The target is thiamine-phosphate pyrophosphorylase, a thiamine biosynthesis enzyme, from an unclassified Nitratiruptor; the sequence may cover just one domain. The binder is a 121-residue nanobody. Residues are numbered sequentially along each chain, not by an antibody scheme.

Target sequence: MHLPASKIDYIKEAKRAKLFVIVSTHNEEEMKRAQRAGADMITYSPIFPTPNKGVPKGVKSLRKIVCKSKIPVIALGGIVTKRHIHKIKAARAAGFASIRYFVSPL

Starting nanobody: QVQLVESGGGSVQAGGSLRLSCAASGYTSSIILMAWFRQAPGKGDERVAVIAPWSGRPNYADSVKGRFTISQDNAKNTVYLQMNSLKPEDTALYYCASVNPSNGPNARWNWGQGTQVTVSS

A model of the two together, with the target as the first chain:
Amino acid sequence: MHLPASKIDYIKEAKRAKLFVIVSTHNEEEMKRAQRAGADMITYSPIFPTPNKGVPKGVKSLRKIVCKSKIPVIALGGIVTKRHIHKIKAARAAGFASIRYFVSPL
Amino acid sequence: QVQLVESGGGSVQAGGSLRLSCAASGYTSSIILMAWFRQAPGKGDERVAVIAPWSGRPNYADSVKGRFTISQDNAKNTVYLQMNSLKPEDTALYYCASVNPSNGPNARWNWGQGTQVTVSS
């Protein structure tokens, strides 16, 4: 199950149903709330420039989130080149996602 | 279908160590994450450690951080949980779990049968 950060209150019900719960997050506070509520994984977005998504977070911000997170972090947003993927691996994200793939390993 | 077989459980005195193994077989190319969970008597499941097999990045519950280490051997399709400085509170049934989140919004954990760990004071 993939939930927006605004719907974190539904995580306990999803976990009772034995669902794998992913929460979309955009900052550290949303990550911490998702973790405390029992999420299995988060996305962190946007990492790189993405149309209509405001200022990208960048790889340094991703690295900080990964370092603080107690659950796997999936990088999302503007991931289009091998260099982008290399930077995400260097930040030790668990993977990345795009509109074609929900979660991609290399 | 992925099959998960745990081993390495047993009894140990507080302060001791155990190493759990989880061997995966079947359609293992579909596995994106591997995890260890535990269920203590009268309590719900706790996610203890998670690793993405291809990235090697581990995550831990606060209750075990610094004491437990998850690792993997991709050649053997096996993940391990090294448990050091064991406490009576670590007594639980430990299960291995796998998931492919790319199976859509209804992906579920695939569970092993579990291996008992008992820590006596």
């Amino acid at each position: 199950m993939h939930l927006p950060a605004s719907k974190i209150d539904y995580i306990k019900e999803a976990k009772r149903a034995k669902l794998f719960v992913i929460v979309s997050t955009h900052n550290e506070e949303e990550m911490k709330r998702a973790q405390r509520a029992g999420a299995d994984m988060i996305t962190y977005s946007p990492i790189f420039p993405t149309p209509n998504k405001g200022v990208p977070k960048g790889v340094k911000s991703l690295r900080k989130i990964v370092c603080k997170s107690k659950i796997p972090v999936i990088a999302l947003g503007g991931i289009v080149t091998k260099r982008h993927i290399h930077k995400i691996k260097a930040a030790r994200a668990a993977g990345f996602a795009s509109i074609r793939y929900f979660v991609s390993p290399l | 279908q992925v099959q998960l077989v745990e081993s390495g459980g047993g009894s140990v005195q507080a302060g001791g160590s155990l190493r759990l193994s989880c061997a995966a077989s079947g359609y293992t190319s579909s596995i994106i994450l591997m995890a260890w969970f535990r269920q203590a008597p009268g309590k719900g499941d706790e996610r203890v450690a998670v690793i993405a097999p291809w990235s090697g990045r581990p995550n831990y519950a606060d209750s075990v951080k610094g004491r437990f280490t998850i690792s993997q051997d991709n050649a053997k399709n096996t993940v391990y949980l090294q448990m050091n400085s064991l406490k009576p509170e670590d007594t639980a049934l430990y299960y291995c779990a796998s998931v492919n989140p790319s199976n859509g919004p209804n992906a579920r954990w695939n569970w092993g049968q579990g291996t008992q760990v008992t820590v006596s004071s």

The site lies largely on target loops and mixes hydrophobic residues (F20, M41, P72, A94) with charged ones (D40, K70, R92). All three of the nanobody's binding loops, CDR1 to CDR3, reach it, and its framework residues R47 and D62 form salt bridges with target D40 and K70. Every structure and binding outcome here is predicted rather than measured. Each candidate is built from, and compared with, the best design so far, called the incumbent.

## Candidate 1: R108W

If R108W were made, binding would probably be severely compromised. In CDR3, R108 hydrogen-bonds to the backbone of target A17 and rests against target L19. With tryptophan, the binder cannot be placed reliably, perhaps because a rigid indole cannot reproduce the reach of arginine in this pose. The starting design stays.

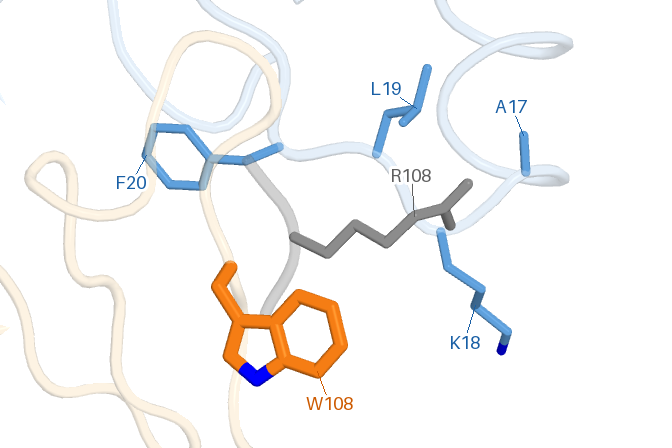
R108W overlaid on the earlier pose, with the old side chain gray, the new one orange and target A17, K18, L19 and F20 blue. Throughout, dashed lines are the polar contacts of just the one model drawn; a bond that most other predictions lack is treated as absent in the text.

## Candidate 2: P101S

Carrying P101S, the binder is predicted to bind far better than the incumbent. The CDR3 proline lies against target F20 and M41, whereas serine only grazes target F102 and S104, and the loop loses hydrogen bonds to the backbone of target M1, F20 and V103.

The gains come in CDR2: W54 now meets target I85 and I88, and S55 hydrogen-bonds to the backbone of target A93. Replacing proline with a small, polar residue plausibly relaxes CDR3 and lets CDR2 settle in. P101S is carried forward.

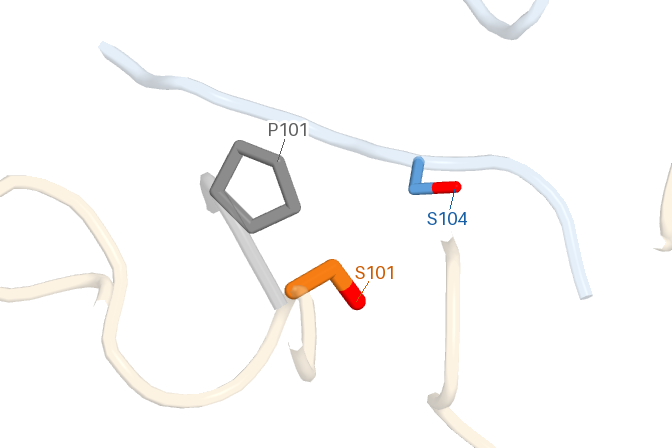
P101S near target S104, with the old binder overlaid on the new pose.

## Candidate 3: S30Q and R57N

Swap in S30Q and R57N, and predicted binding ends up much like the incumbent's. Position 30 in CDR1 makes no lasting contact with either side chain. In CDR2, R57 hydrogen-bonds to the backbone of target V66 but sits near the like-charged target R92. Asparagine gives up V66 and hydrogen-bonds to R92 instead, which may be an even trade. Neither mutation is kept.

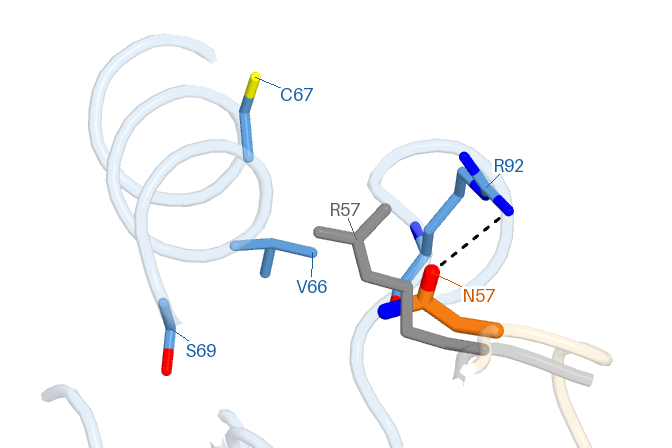
R57N beside target V66, C67, S69 and R92.

## Candidate 4: R108Y

For binding to the target, R108Y is predicted to be neutral. With P101S in place, binder R108 only brushes target F20, and tyrosine does the same. The position now seems peripheral, which may explain why this aromatic ring is tolerated when tryptophan in the starting design is not. The incumbent keeps R108.

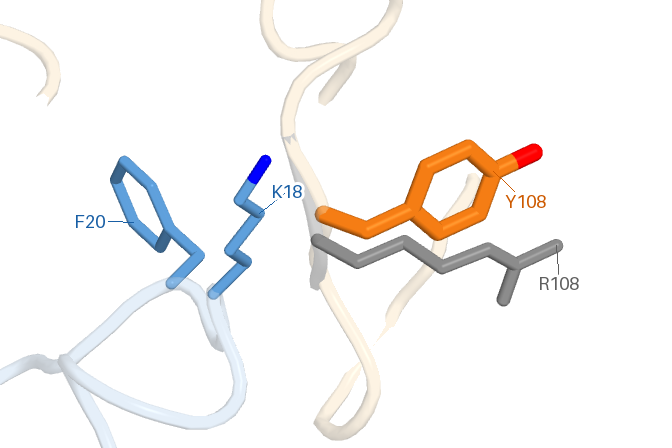
R108Y beside target K18 and F20.

## Candidate 5: A52G and R57E

If A52G and R57E were made in CDR2, binding would probably suffer greatly. Glycine removes the methyl group that touches target A94. Glutamate might attract target R92, but its side chain cannot donate a hydrogen bond to the backbone of target V66. No dependable complex emerges to show which matters more, and both are dropped.

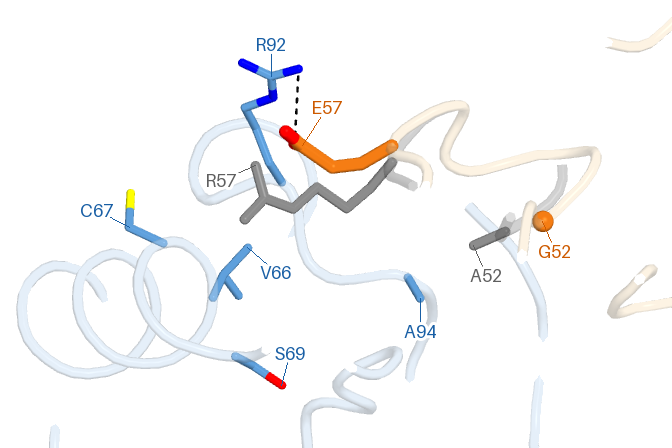
A52G and R57E with target V66, R92 and A94.

## Candidate 6: V99I

Carrying V99I, the binder is expected to bind about as well as the incumbent. Either side chain at this CDR3 position leans on target F20, so the extra carbon appears to add little. Binder R47 gains a hydrogen bond to the backbone of target D40, while binder W109 loses its packing against D40. The incumbent stands.

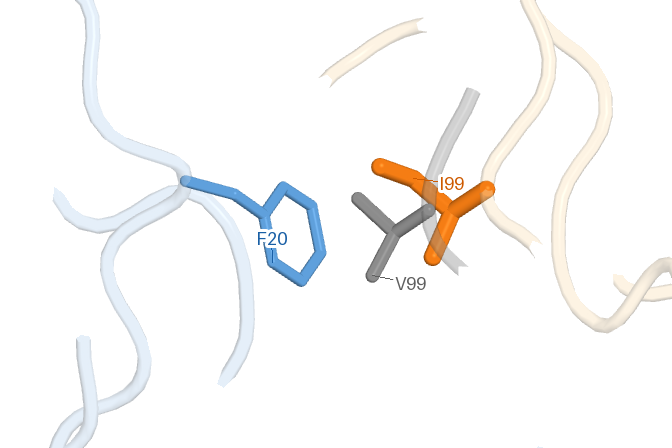
V99I next to target F20.

## Candidate 7: R57F and S101V

Swap in R57F and S101V, and the nanobody ends up a weaker binder in the prediction. Phenylalanine still lies against target V66 and R92 but loses the backbone hydrogen bond to V66, and binder G56 loses its bond to R92. In CDR3, valine contacts target S104. Either the lost hydrogen bonds or the bulkier residue at 101 could be responsible. Neither mutation is kept.

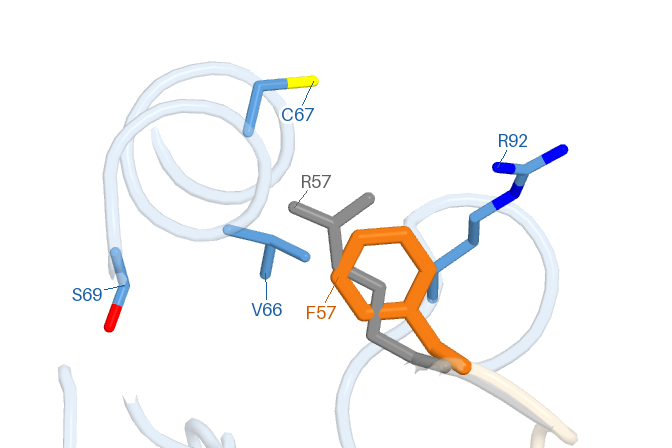
R57F among target V66, C67, S69 and R92.

## Candidate 8: P58A and S102F

For predicted binding, P58A with S102F is neutral. Alanine gives up CDR2 proline's faint touch on target R92, while phenylalanine brings a previously unengaged CDR3 position against target I22. The pose shifts, and binder S55 and G56 lose contacts with R92, possibly cancelling the hydrophobic gain. The incumbent is unchanged.

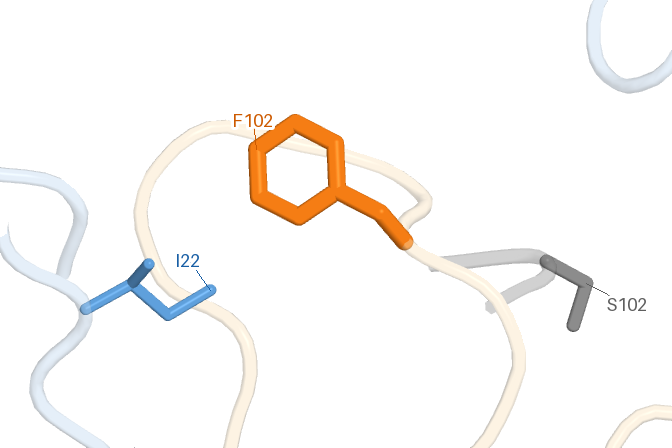
S102F near target I22, with the old binder overlaid on the new pose.

## Candidate 9: S29G and R57N

If S29G and R57N were made, binding would probably be little changed. CDR1 position 29 has no stable contact before or after. Binder N57 again exchanges the backbone of target V66 for that of target R92, suggesting that either hydrogen bond can serve. The pair is not carried forward.

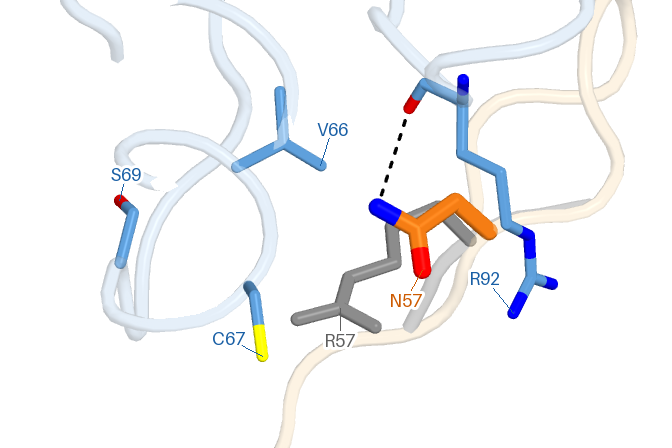
R57N with target V66, C67, S69 and R92.

## Candidate 10: S55T and R108L

Carrying S55T and R108L, the binder is predicted to bind far worse, and its placement becomes uncertain. In CDR2, S55 sits against target R92 and hydrogen-bonds to the backbone of target A93, so threonine's extra methyl may crowd a close fit. Binder R108 hardly engages target F20, but leucine cannot be ruled out as a cause. Both are dropped.

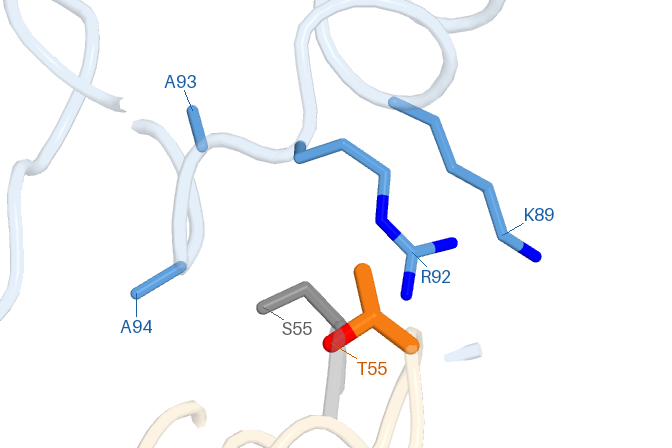
S55T beside target K89, R92, A93 and A94.

## Candidate 11: I32L and V99I

Swap in I32L and V99I, and the design ends up a stronger predicted binder. In CDR1, I32 only skims target M41, whereas leucine, branching farther from the backbone, nestles against target M41 and I74. Binder I99 stays on target F20, and binder S55 adds a hydrogen bond to the backbone of target R92.

Since V99I alone is neutral, I32L probably supplies the gain, though it may depend on its partner. Both are carried forward alongside P101S.

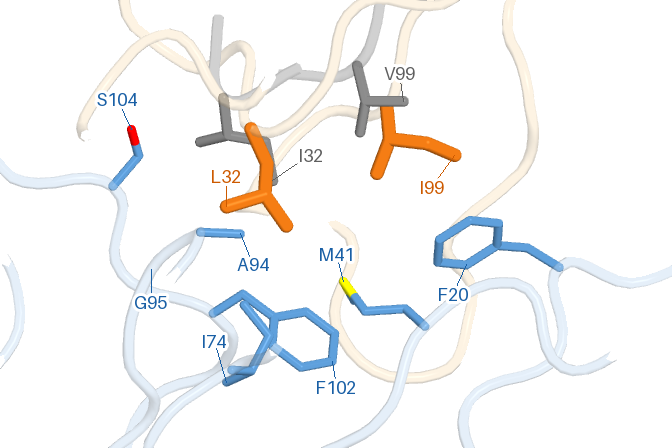
I32L and V99I with target F20, M41, I74 and neighboring residues.

## Candidate 12: V50T and P58L

For binding, V50T with P58L is predicted to be strongly detrimental. In CDR2, V50 covers target P72, and threonine would bring a hydroxyl into that nonpolar contact. Binder P58 scarcely reaches target R92 but may shape the loop. With no trustworthy pose, the two effects cannot be separated, and the incumbent stays.

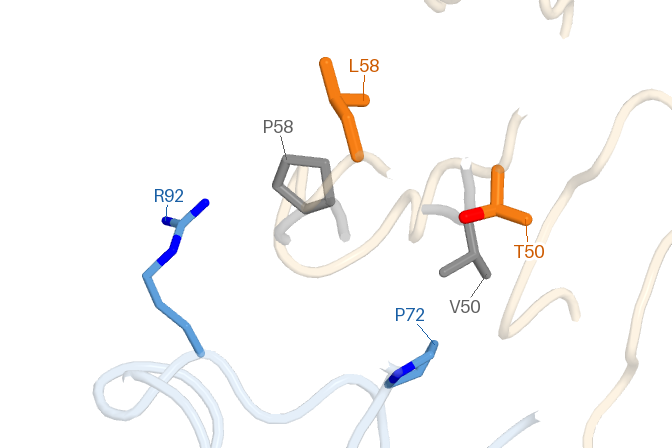
V50T and P58L near target P72 and R92.

## Candidate 13: L33K and G56I

If L33K and G56I were made, binding would probably be badly compromised. Lysine puts a charge where CDR1's L33 meets target F20 and P72. Isoleucine may strain CDR2 where the G56 backbone hydrogen-bonds to target R92. Both explanations are inferences, since the variant finds no convincing placement. Neither mutation is kept.

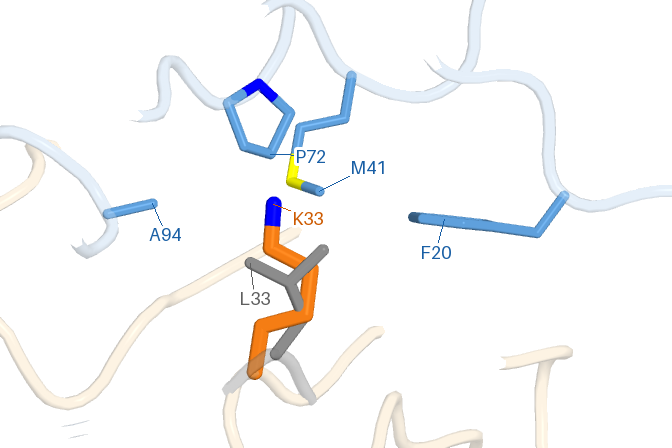
L33K overlaid on the earlier pose, with target F20, M41, P72 and A94.

## Candidate 14: S55T and S101P

Carrying S55T and S101P, the binder is expected to bind far worse than the incumbent. Threonine keeps the hydrogen bond to target A93 and reaches target K89, but loses the bond to the backbone of target R92. The restored proline touches target S104, where serine has no lasting contact, and binder A107 leaves target F20. The result fits the earlier preference for serine at 101, though S55T may contribute. Both serines stay.

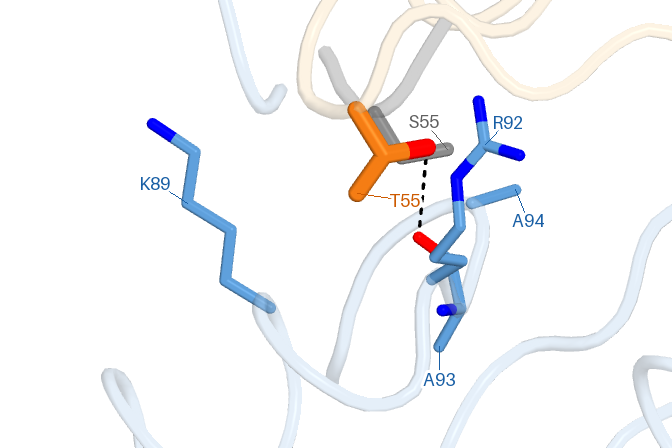
S55T with target K89, R92, A93 and A94.

## Candidate 15: W54L and S101Y

Swap in W54L and S101Y, and modelled binding ends up far weaker, with no reliable pose. CDR2's W54 spans target I85, I88 and K89 on a helix and A94, G95 and F96 on the following loop. Leucine probably cannot cover that surface, and tyrosine may be too large for CDR3 position 101. Both are dropped.

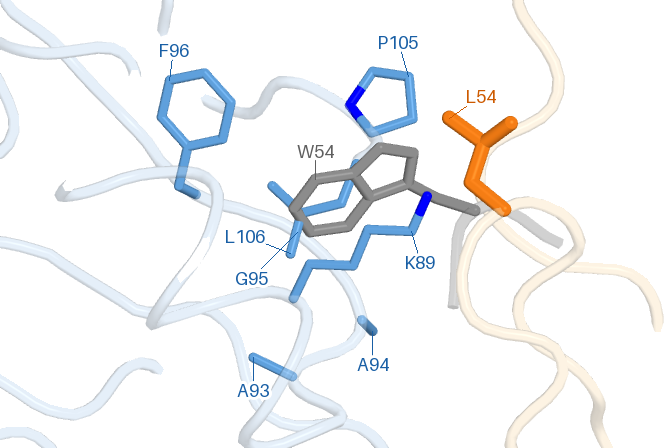
W54L among target K89, A94, G95, F96 and nearby residues.

## Candidate 16: L32F and L33G

For predicted binding, L32F with L33G is strongly detrimental. In CDR1, phenylalanine may overfill the space by target M41 and I74, while glycine removes the side chain lying on target F20 and P72. The complex is too uncertain to distinguish these explanations, and the incumbent stands.

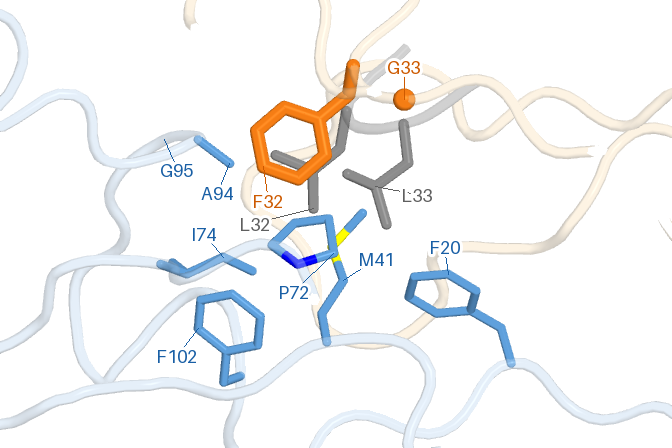
L32F and L33G with target F20, M41, P72 and I74.

## The final design

The best design is candidate 11, which carries I32L, V99I and P101S. It is predicted to bind far better than the start, and its interface is modelled with confidence.

Final nanobody: QVQLVESGGGSVQAGGSLRLSCAASGYTSSILLMAWFRQAPGKGDERVAVIAPWSGRPNYADSVKGRFTISQDNAKNTVYLQMNSLKPEDTALYYCASINSSNGPNARWNWGQGTQVTVSS

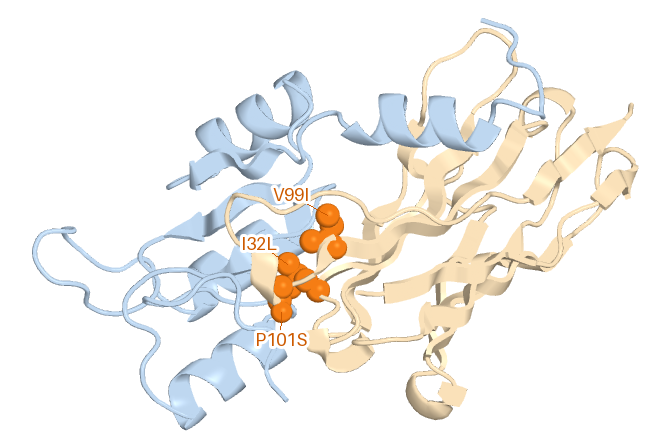
The final complex, with the target pale blue, the binder pale orange and side chains that differ from the start as orange spheres.

## What this target wants

The predictions favor nonpolar binder side chains over target F20, M41, P72 and I74: leucines at 32 and 33, V50, and I99 (or possibly valine), supported by A107 and W109. In CDR2, they favor a broad tryptophan at 54 against the target helix and loop, with small residues at 52, 55 and 56 fitting closely along target R92 to A94. Binder position 57 accepts a hydrogen-bond donor, arginine or asparagine, and framework R47 and D62 complement target D40 and K70.

The clearest single preference is serine over proline at binder position 101, even though serine makes less contact. Added contact, as with phenylalanine at binder position 102, need not improve predicted binding. The predictions argue against proline at 101 and, in the starting design, tryptophan at 108. More tentatively, because the evidence comes from paired mutations, they argue against polarity or lost bulk at the hydrophobic contacts and against larger side chains at binder positions 55, 56 and 101.